Ranking antibody variants against L-rhamnose mutarotase

The target is bacterial L-rhamnose mutarotase: MIEGENNFSGNRYCKTMELRNDPALIEAYKLAHAKGAAWPEITQGMRDVGIIDMEIYLLGTRLFMIMDTVTEFDHDKAMAELALKPRQSEWEAHMSRFQDSNAEATADQKWQLMERIYKMDSK

The starting antibody Fv, with each chain numbered sequentially: VH: QVQLVQSGAEVKKPGASVKVSCKASGYTFTSHSINWVRQAPRQGLEWMGMIDPYYGATRYAQKFKDRVTMTRDTSTSTVYMELSSLRSEDTAVYYCARLSKEDGSRALDYWGQGTLVTVSS VL: DIVMTQTPLSLSVTPGQPASISCRSSESLVLINVFTDLYWYLHKPGQPPQLLIYLASKRYSGVPDRFSGSGSGTDFTLKISRVEAEDVGVYYCMQALRYPYTFGGGTKVEIK

Computed backbone of the complex, before any changes:
Amino acid sequence: MIEGENNFSGNRYCKTMELRNDPALIEAYKLAHAKGAAWPEITQGMRDVGIIDMEIYLLGTRLFMIMDTVTEFDHDKAMAELALKPRQSEWEAHMSRFQDSNAEATADQKWQLMERIYKMDSK
Amino acid sequence: QVQLVQSGAEVKKPGASVKVSCKASGYTFTSHSINWVRQAPRQGLEWMGMIDPYYGATRYAQKFKDRVTMTRDTSTSTVYMELSSLRSEDTAVYYCARLSKEDGSRALDYWGQGTLVTVSS
Amino acid sequence: DIVMTQTPLSLSVTPGQPASISCRSSESLVLINVFTDLYWYLHKPGQPPQLLIYLASKRYSGVPDRFSGSGSGTDFTLKISRVEAEDVGVYYCMQALRYPYTFGGGTKVEIK
């Protein structure tokens, strides 16, 4: 995890998505991502395509995701490969029940890439 | 006011194809997946597959994977199910059904009226 | 595939008497302790199937309160507290935890 630094050796992608506006489903979504709750196959699939770390934040119904990757990372190729990893499509179909998305949408179709508009210079 | 209206009955010979339509109204068409379920004479219900009309993504039961194609036309709010290489055991009533989102469920909450497909020589 | 086993195959019920239909799945239908992906449908003669119960125990809008669903894990029950003539048809349970979605074999309910 990179903290307090304006650089790291790798790439960072920031993405956003909307949850359904239902307090019970929002709470269940949080529980599904609590430590140890995610399926091991999901985490392994992400690592296999070069994702180093991922954090998800919530404000109201809006999710914000930070995805850190290896330096040699082709985003579109990696996301296409990720969608084919064990249990990924099953996980995304289950997650769509909490999200403002359709059951057969891939993670790449659901998460909207954000534009970085500011980066503080290196020290 | 949600309504699914299917195309009419069809009679086909073995080896032919059939394409059944399902026109949706009364809701936002691209917001709900459409499932296809059939019932052969004196048989139970059998799920065939589904389509996400927003992206056009499909999921098929393995039994039908090589013979079924599901498509949609968002401009007419219509989904289609095509079954090829028909056999006599494909004689059935074919239903389209909408996947609910209520409480995060996967219920089939609205069903079309059914389309009888008869396969005979 | 998740196998759904329904019992009995048929019921003949005196009007006003209760009925109970059992559905068993080959695997637990509970997902992340939030969803129990078990659904009940009634297929009346000459009509398409209609939804009765969703998420194992929730009554769909417009379904009379004489219908109730219960169970968890792998064992589920649909109860009709007082069977009426309009309840005649074939009842199906369905799992929607994983593709392919699968139905039980059906339970025919008729009035004697």

Every structure and outcome here comes from a computer prediction, and none has been confirmed by experiment.

Q: The first trial combines H:Y54K, H:A57N and H:L99Q (H: and L: mark the antibody's heavy and light chains, and target residues have no prefix). H:Y54 grazes N102, H:A57 grazes E104, and H:L99 has no consistent contact with the target. What do the mutations do?

A: The variant is more likely to bind, by the model, and becomes the parent sequence, the one that further mutations are made on. H:N57 rests against E104 and hydrogen bonds to Q109, while H:K54 and H:Q99 add no contacts and L:Y99 lets go of E104. The longer, polar side chain at H:57 is a plausible cause, though it is not tested alone.

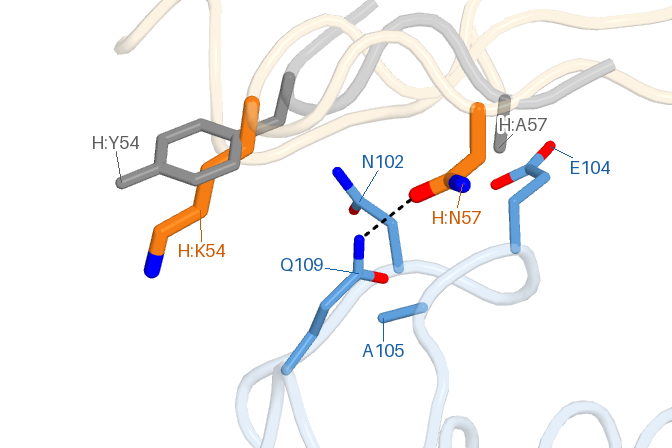
H:A57N and H:Y54K, with old side chains in gray, new ones in orange, and target residues N102, E104, A105 and Q109 in blue. Each close-up shows one of several predicted models, with close polar atoms joined by dashes; the text follows the consensus of the predictions, so the two can differ.

Q: L:I32, in the first light-chain loop, only brushes A32 and F98. What happens with L:I32F?

A: The model rates it more likely to bind, and the mutation joins the parent sequence. The ring settles against A32, W91, H94, M95 and F98, while H:R106 and the backbone of L:L97 pick up H94 and L:Y99 meets A93. Phenylalanine probably fills a largely hydrophobic patch on the target's helices that isoleucine can hardly reach.

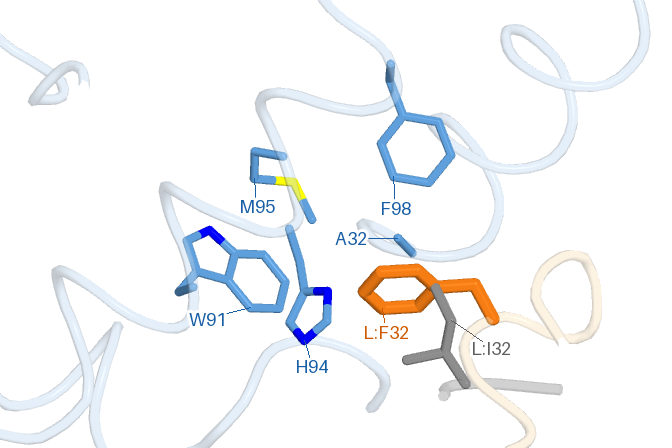
L:I32F beside target residues A32, W91, H94, M95 and F98.

Q: L:L97, in the third light-chain loop, hydrogen bonds to H94 through its backbone. How does L:L97S fare?

A: It is about as likely to bind, by the model, so the parent sequence stays. Serine only skims H94, and H:R106 stops leaning on that residue. Neither these contacts nor the leucine side chain seems to count for much.

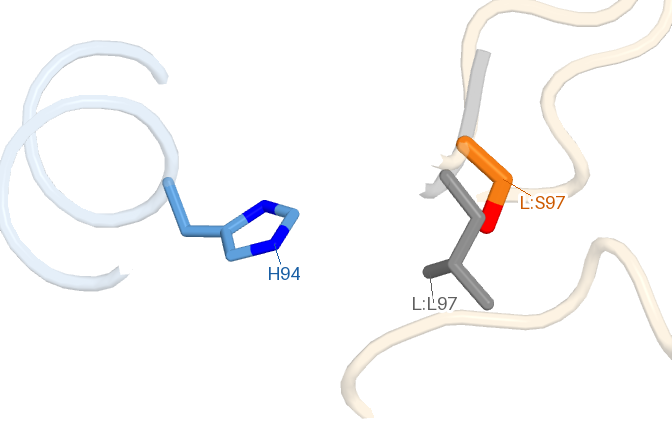
L:L97S beside target residue H94.

Q: H:D52, in the second heavy-chain loop, hydrogen bonds to N102 and lies against both it and E104. H:D103, in the third, sits near the negative charge of D22. What comes of H:D52N with H:D103H?

A: By the model, the pair is more likely to bind, and both mutations enter the parent sequence. H:N52 keeps the bond to N102 and adds one to the backbone of A103. H:H103 lightly touches R20, D22 and L25, and L:Y99 rests on E104 again. Each mutation removes a negative charge near an acidic target residue, so either or both may relieve repulsion.

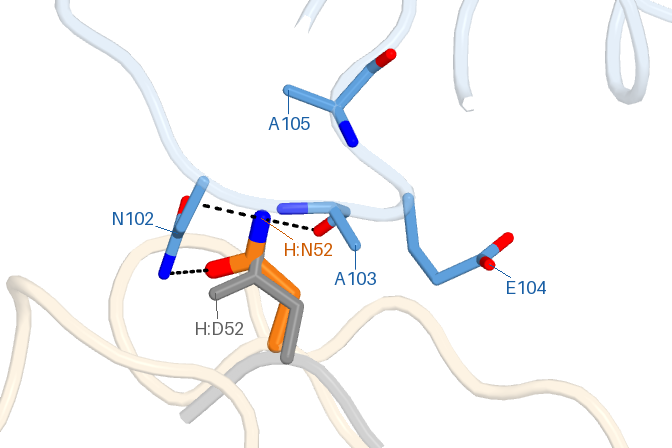
H:D52N with target residues N102, A103, E104 and A105.

Q: L:F35 lies against L25, R97 and F98, L:D37 forms a salt bridge with R97, and L:Y99 both rests on and hydrogen bonds to E104. What about L:F35V, L:D37N and L:Y99A together?

A: This variant is far less likely to bind, by the model, and is set aside. Valine scarcely reaches L25 and R97, the salt bridge becomes a hydrogen bond, and alanine leaves E104. L:F32 also loses W91. New heavy-chain contacts with D22, S96 and A103 apparently cannot make up for the missing rings and charge.

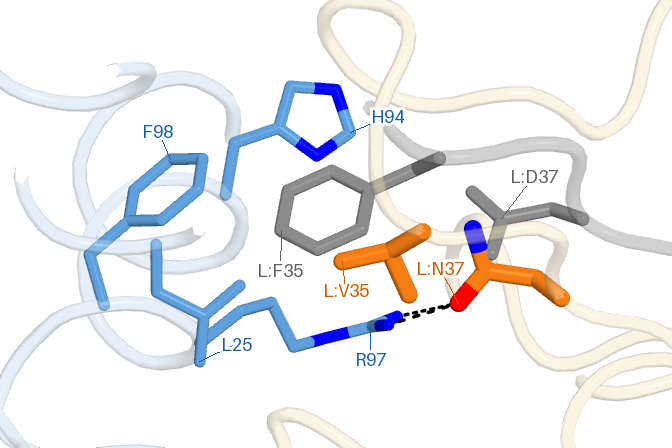
L:F35V and L:D37N with target residues L25, H94, R97 and F98.

Q: L:Y39 just reaches R97, and L:Y99 holds E104. What is the effect of L:Y39I plus L:Y99G?

A: The model finds it less likely to bind than the parent sequence. Neither new residue keeps a lasting target contact, H:R59 loses its hydrogen bond to S89, and L:F32 slips off W91. Removing the tyrosine beside E104 is a likely cost, although L:Y39I may contribute.

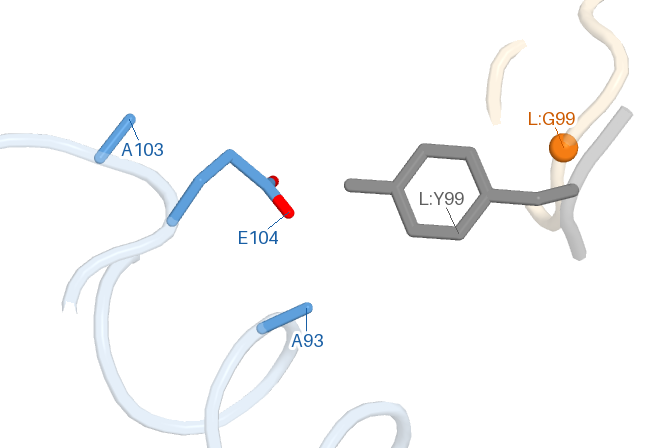
L:Y99G with target residues A93, A103 and E104.

Q: L:F35 sits against L25, R97 and F98, while L:L55, in the second light-chain loop, grazes R97. How do L:F35W and L:L55E do?

A: Together they leave the antibody less likely to bind, by the model, and neither is kept. Tryptophan touches the same residues and glutamate gains a salt bridge to R97, but L:F32 loses W91 and L:V34 trades F98 for L25. The bulkier ring may displace its neighbors, or burying the glutamate may cost more than its salt bridge returns.

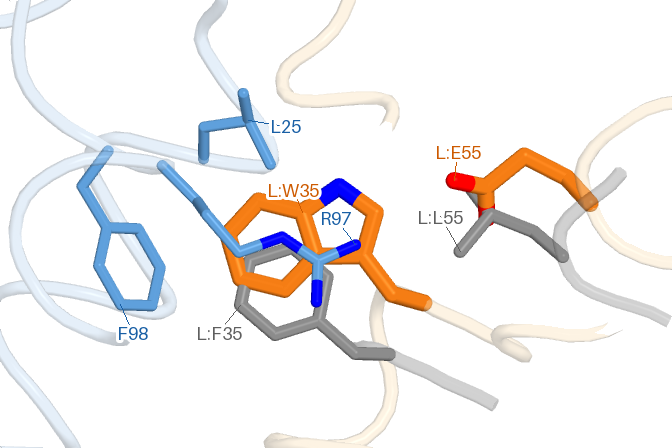
L:F35W and L:L55E beside target residues L25, R97 and F98.

Q: H:N52 hydrogen bonds to N102 and the backbone of A103, and the backbone of L:L97 bonds to H94. What follows from H:N52D with L:L97H?

A: The result is far less likely to bind, by the model, and the parent sequence stands. Aspartate keeps N102 but loses A103, histidine only brushes H94, and L:Y99 no longer rests on E104. Restoring a negative charge near E104 may hurt. Since serine at L:97 loses the H94 bond harmlessly, any cost from histidine probably has another source.

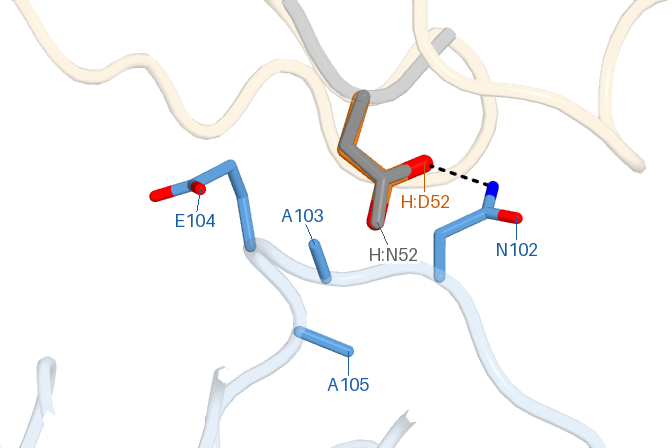
H:N52D among target residues N102, A103, E104 and A105.

Q: The ring of L:F35 contacts L25, R97 and F98. What does L:F35K do by itself?

A: By the model, it is far less likely to bind, so it is dropped. The prediction gives no reliable placement for the antibody, leaving no new contacts to read. Presumably a flexible, positive side chain is a poor substitute for a ring between hydrophobic residues and an arginine.

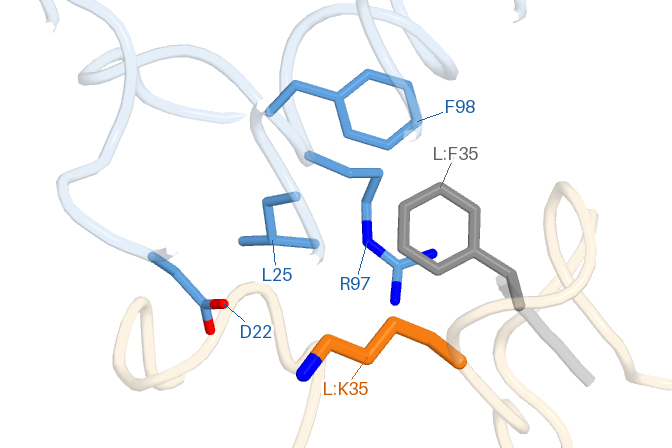
L:F35K with target residues D22, L25, R97 and F98.

Q: H:N52 bonds to N102 and A103, and H:R106 lies against R97 despite their shared positive charge. What if H:N52D is paired with H:R106P?

A: The model judges this pair less likely to bind, and it is not carried forward. Proline still touches R97, without the repulsion, but the bond to A103 goes, as does the packing of L:F32 with W91 and L:Y99 with E104. The restored acid, a stiffened loop or both could be responsible.

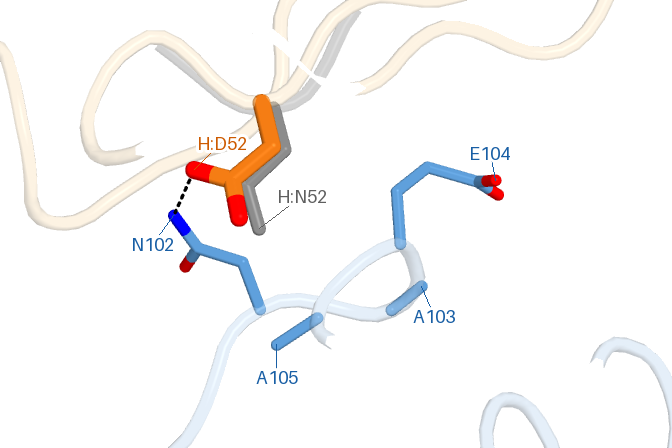
H:N52D beside target residues N102, A103, E104 and A105.

Q: H:G104 makes a backbone hydrogen bond to R97, L:L31 leans on H94, and L:Y99 engages E104. Where do H:G104N, L:L31H and L:Y99L lead?

A: The variant is far less likely to bind, by the model, and is discarded. Its modelled complex is too uncertain for contacts to explain why. In general, glycine allows backbone shapes that other residues resist, and a leucine side chain cannot supply tyrosine's hydrogen bond.

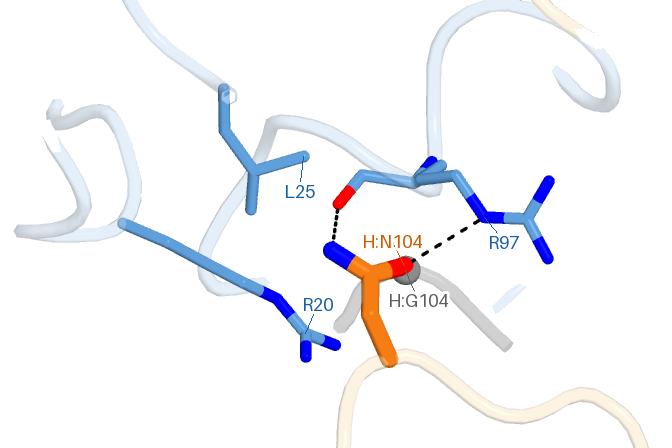
H:G104N with target residues R20, L25 and R97.

Q: H:S31 skims N102, while H:Y55 covers A105 and Q109 and bonds to the backbone of Q109. How does H:S31H with H:Y55T compare?

A: It comes out less likely to bind, by the model, leaving the parent sequence in place. Histidine still only skims N102. Threonine keeps A105 and Q109 but bonds to the backbone of E104 instead, and H:N52 gains packing against E104 as L:Y99 loses it. The smaller side chain may cover this surface less well, but the contacts do not settle it.

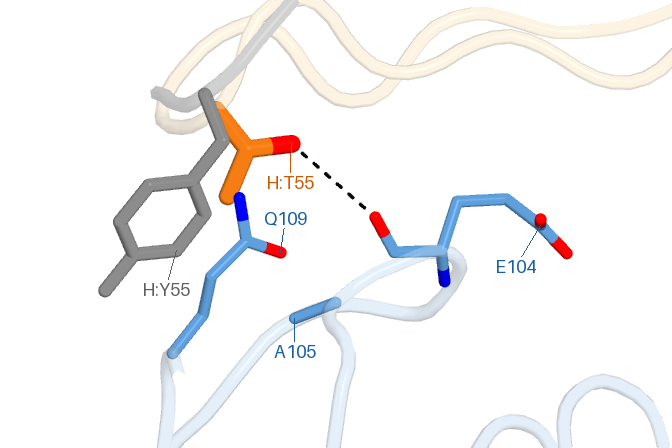
H:Y55T beside target residues E104, A105 and Q109.

Q: H:Y55 lies over A105 and Q109, and L:F35 over L25, R97 and F98. What happens with H:Y55L and L:F35R?

A: The model makes this variant far less likely to bind, and it is not kept. No dependable arrangement of the complex emerges. Arginine at L:35 would put a positive charge beside R97, echoing the lysine trial, though H:Y55L may add to the loss.

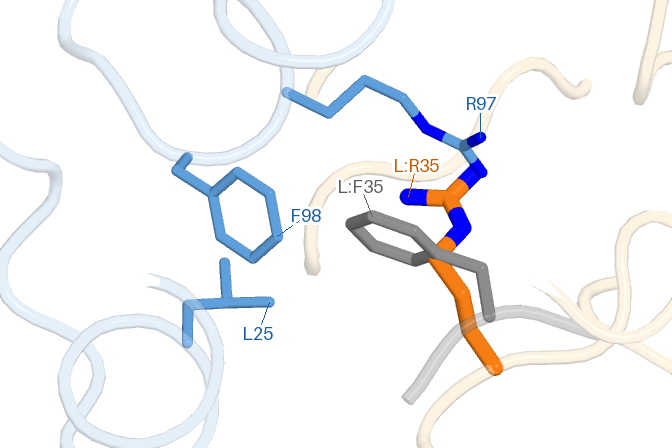
L:F35R, laid onto the parent's pose, with target residues L25, R97 and F98.

Q: H:S33 hydrogen bonds to the backbone of A103, and H:R106 rests against R97. What do H:S33D and H:R106H bring?

A: The antibody is less likely to bind, by the model, so the parent sequence is unchanged. Aspartate bonds to N102 and the backbones of A103 and E104, histidine stays against R97, and H:K101 gains a salt bridge to D100. However, H:N52 shifts from A103 to E104, L:F32 loses W91 and L:V34 loses F98. The lost hydrophobic packing, or another acid near E104, may outweigh the new bonds.

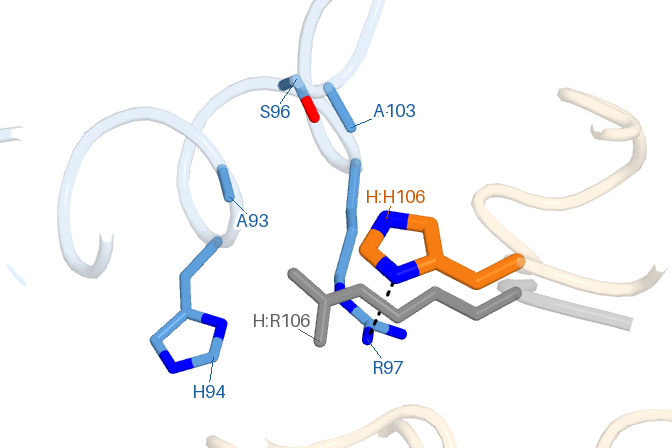
H:R106H with target residues A93, H94, S96, R97 and A103.

Q: H:M50 and L:Y99 both contact E104, and H:Y55 meets A105 and Q109. What is the result of H:M50H, H:Y55H and L:Y99R?

A: By the model, the combination is less likely to bind, and it is set aside. E104 gains a hydrogen bond from H:H50 and a salt bridge from L:R99, but H:H55 retains only its packing against Q109. Pairing charges with E104 seems not to compensate for what the original side chains provide.

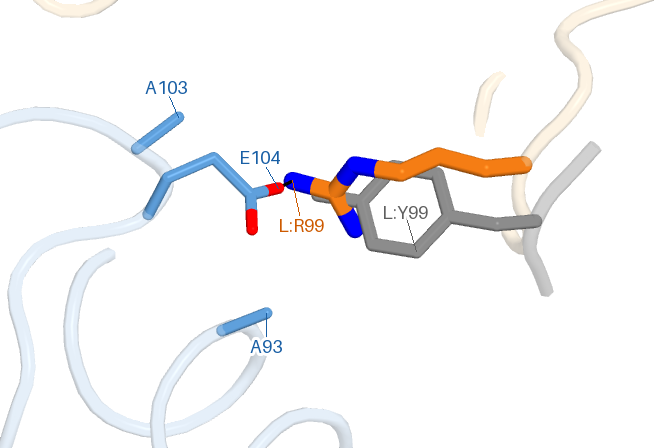
L:Y99R beside target residues A93, A103 and E104.

Q: L:R98 forms a salt bridge with E90 while sitting near the positive R87. What does L:R98Q change?

A: The variant is about as likely to bind, by the model, and the parent sequence stays. Glutamine makes no persistent target contact, so the lost attraction and the relieved repulsion may roughly cancel.

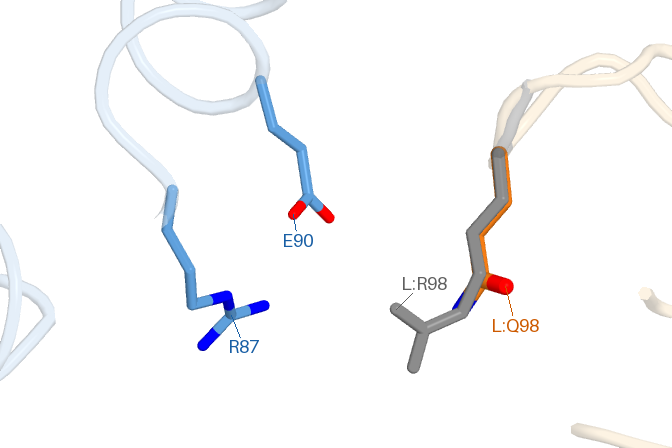
L:R98Q with target residues R87 and E90.

The best design overall comes from the fourth trial and carries H:D52N, H:Y54K, H:A57N, H:L99Q, H:D103H and L:I32F. By the model, it is far more likely to bind than the start, and its interface is predicted with confidence.

Its sequence: VH: QVQLVQSGAEVKKPGASVKVSCKASGYTFTSHSINWVRQAPRQGLEWMGMINPKYGNTRYAQKFKDRVTMTRDTSTSTVYMELSSLRSEDTAVYYCARQSKEHGSRALDYWGQGTLVTVSS VL: DIVMTQTPLSLSVTPGQPASISCRSSESLVLFNVFTDLYWYLHKPGQPPQLLIYLASKRYSGVPDRFSGSGSGTDFTLKISRVEAEDVGVYYCMQALRYPYTFGGGTKVEIK

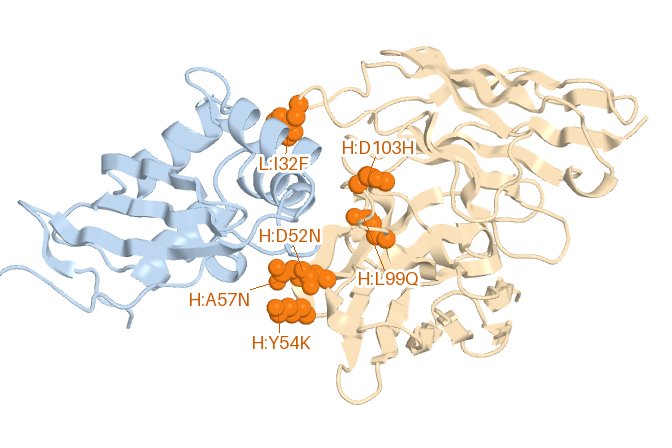
The whole final complex, with the target in pale blue, the antibody in pale orange and side chains that differ from the start as orange spheres.

Against the target's helices, the predictions favor phenylalanine at both L:32 and L:35, covering the surface around L25, W91, M95 and F98. These choices have the clearest support, since each position is tested by a single mutation. Lysine at L:35 is strongly disfavored, and variants carrying arginine, valine or tryptophan there also fall behind. Nearby, the best design holds R97 with the acid L:D37 and the backbone of H:G104, with H:R106 alongside.

Along the target stretch from N102 to Q109, the predictions favor neutral hydrogen-bonding side chains: asparagine at H:52 and H:57, and tyrosine at H:55 and L:99. That evidence comes from combined mutations and is less certain, and the salt bridge from H:R59 to E104 is never tested. L:97 tolerates serine and L:98 glutamine. The predictions argue against placing acids near E104 or D22, and against giving up aromatic packing for extra salt bridges or hydrogen bonds.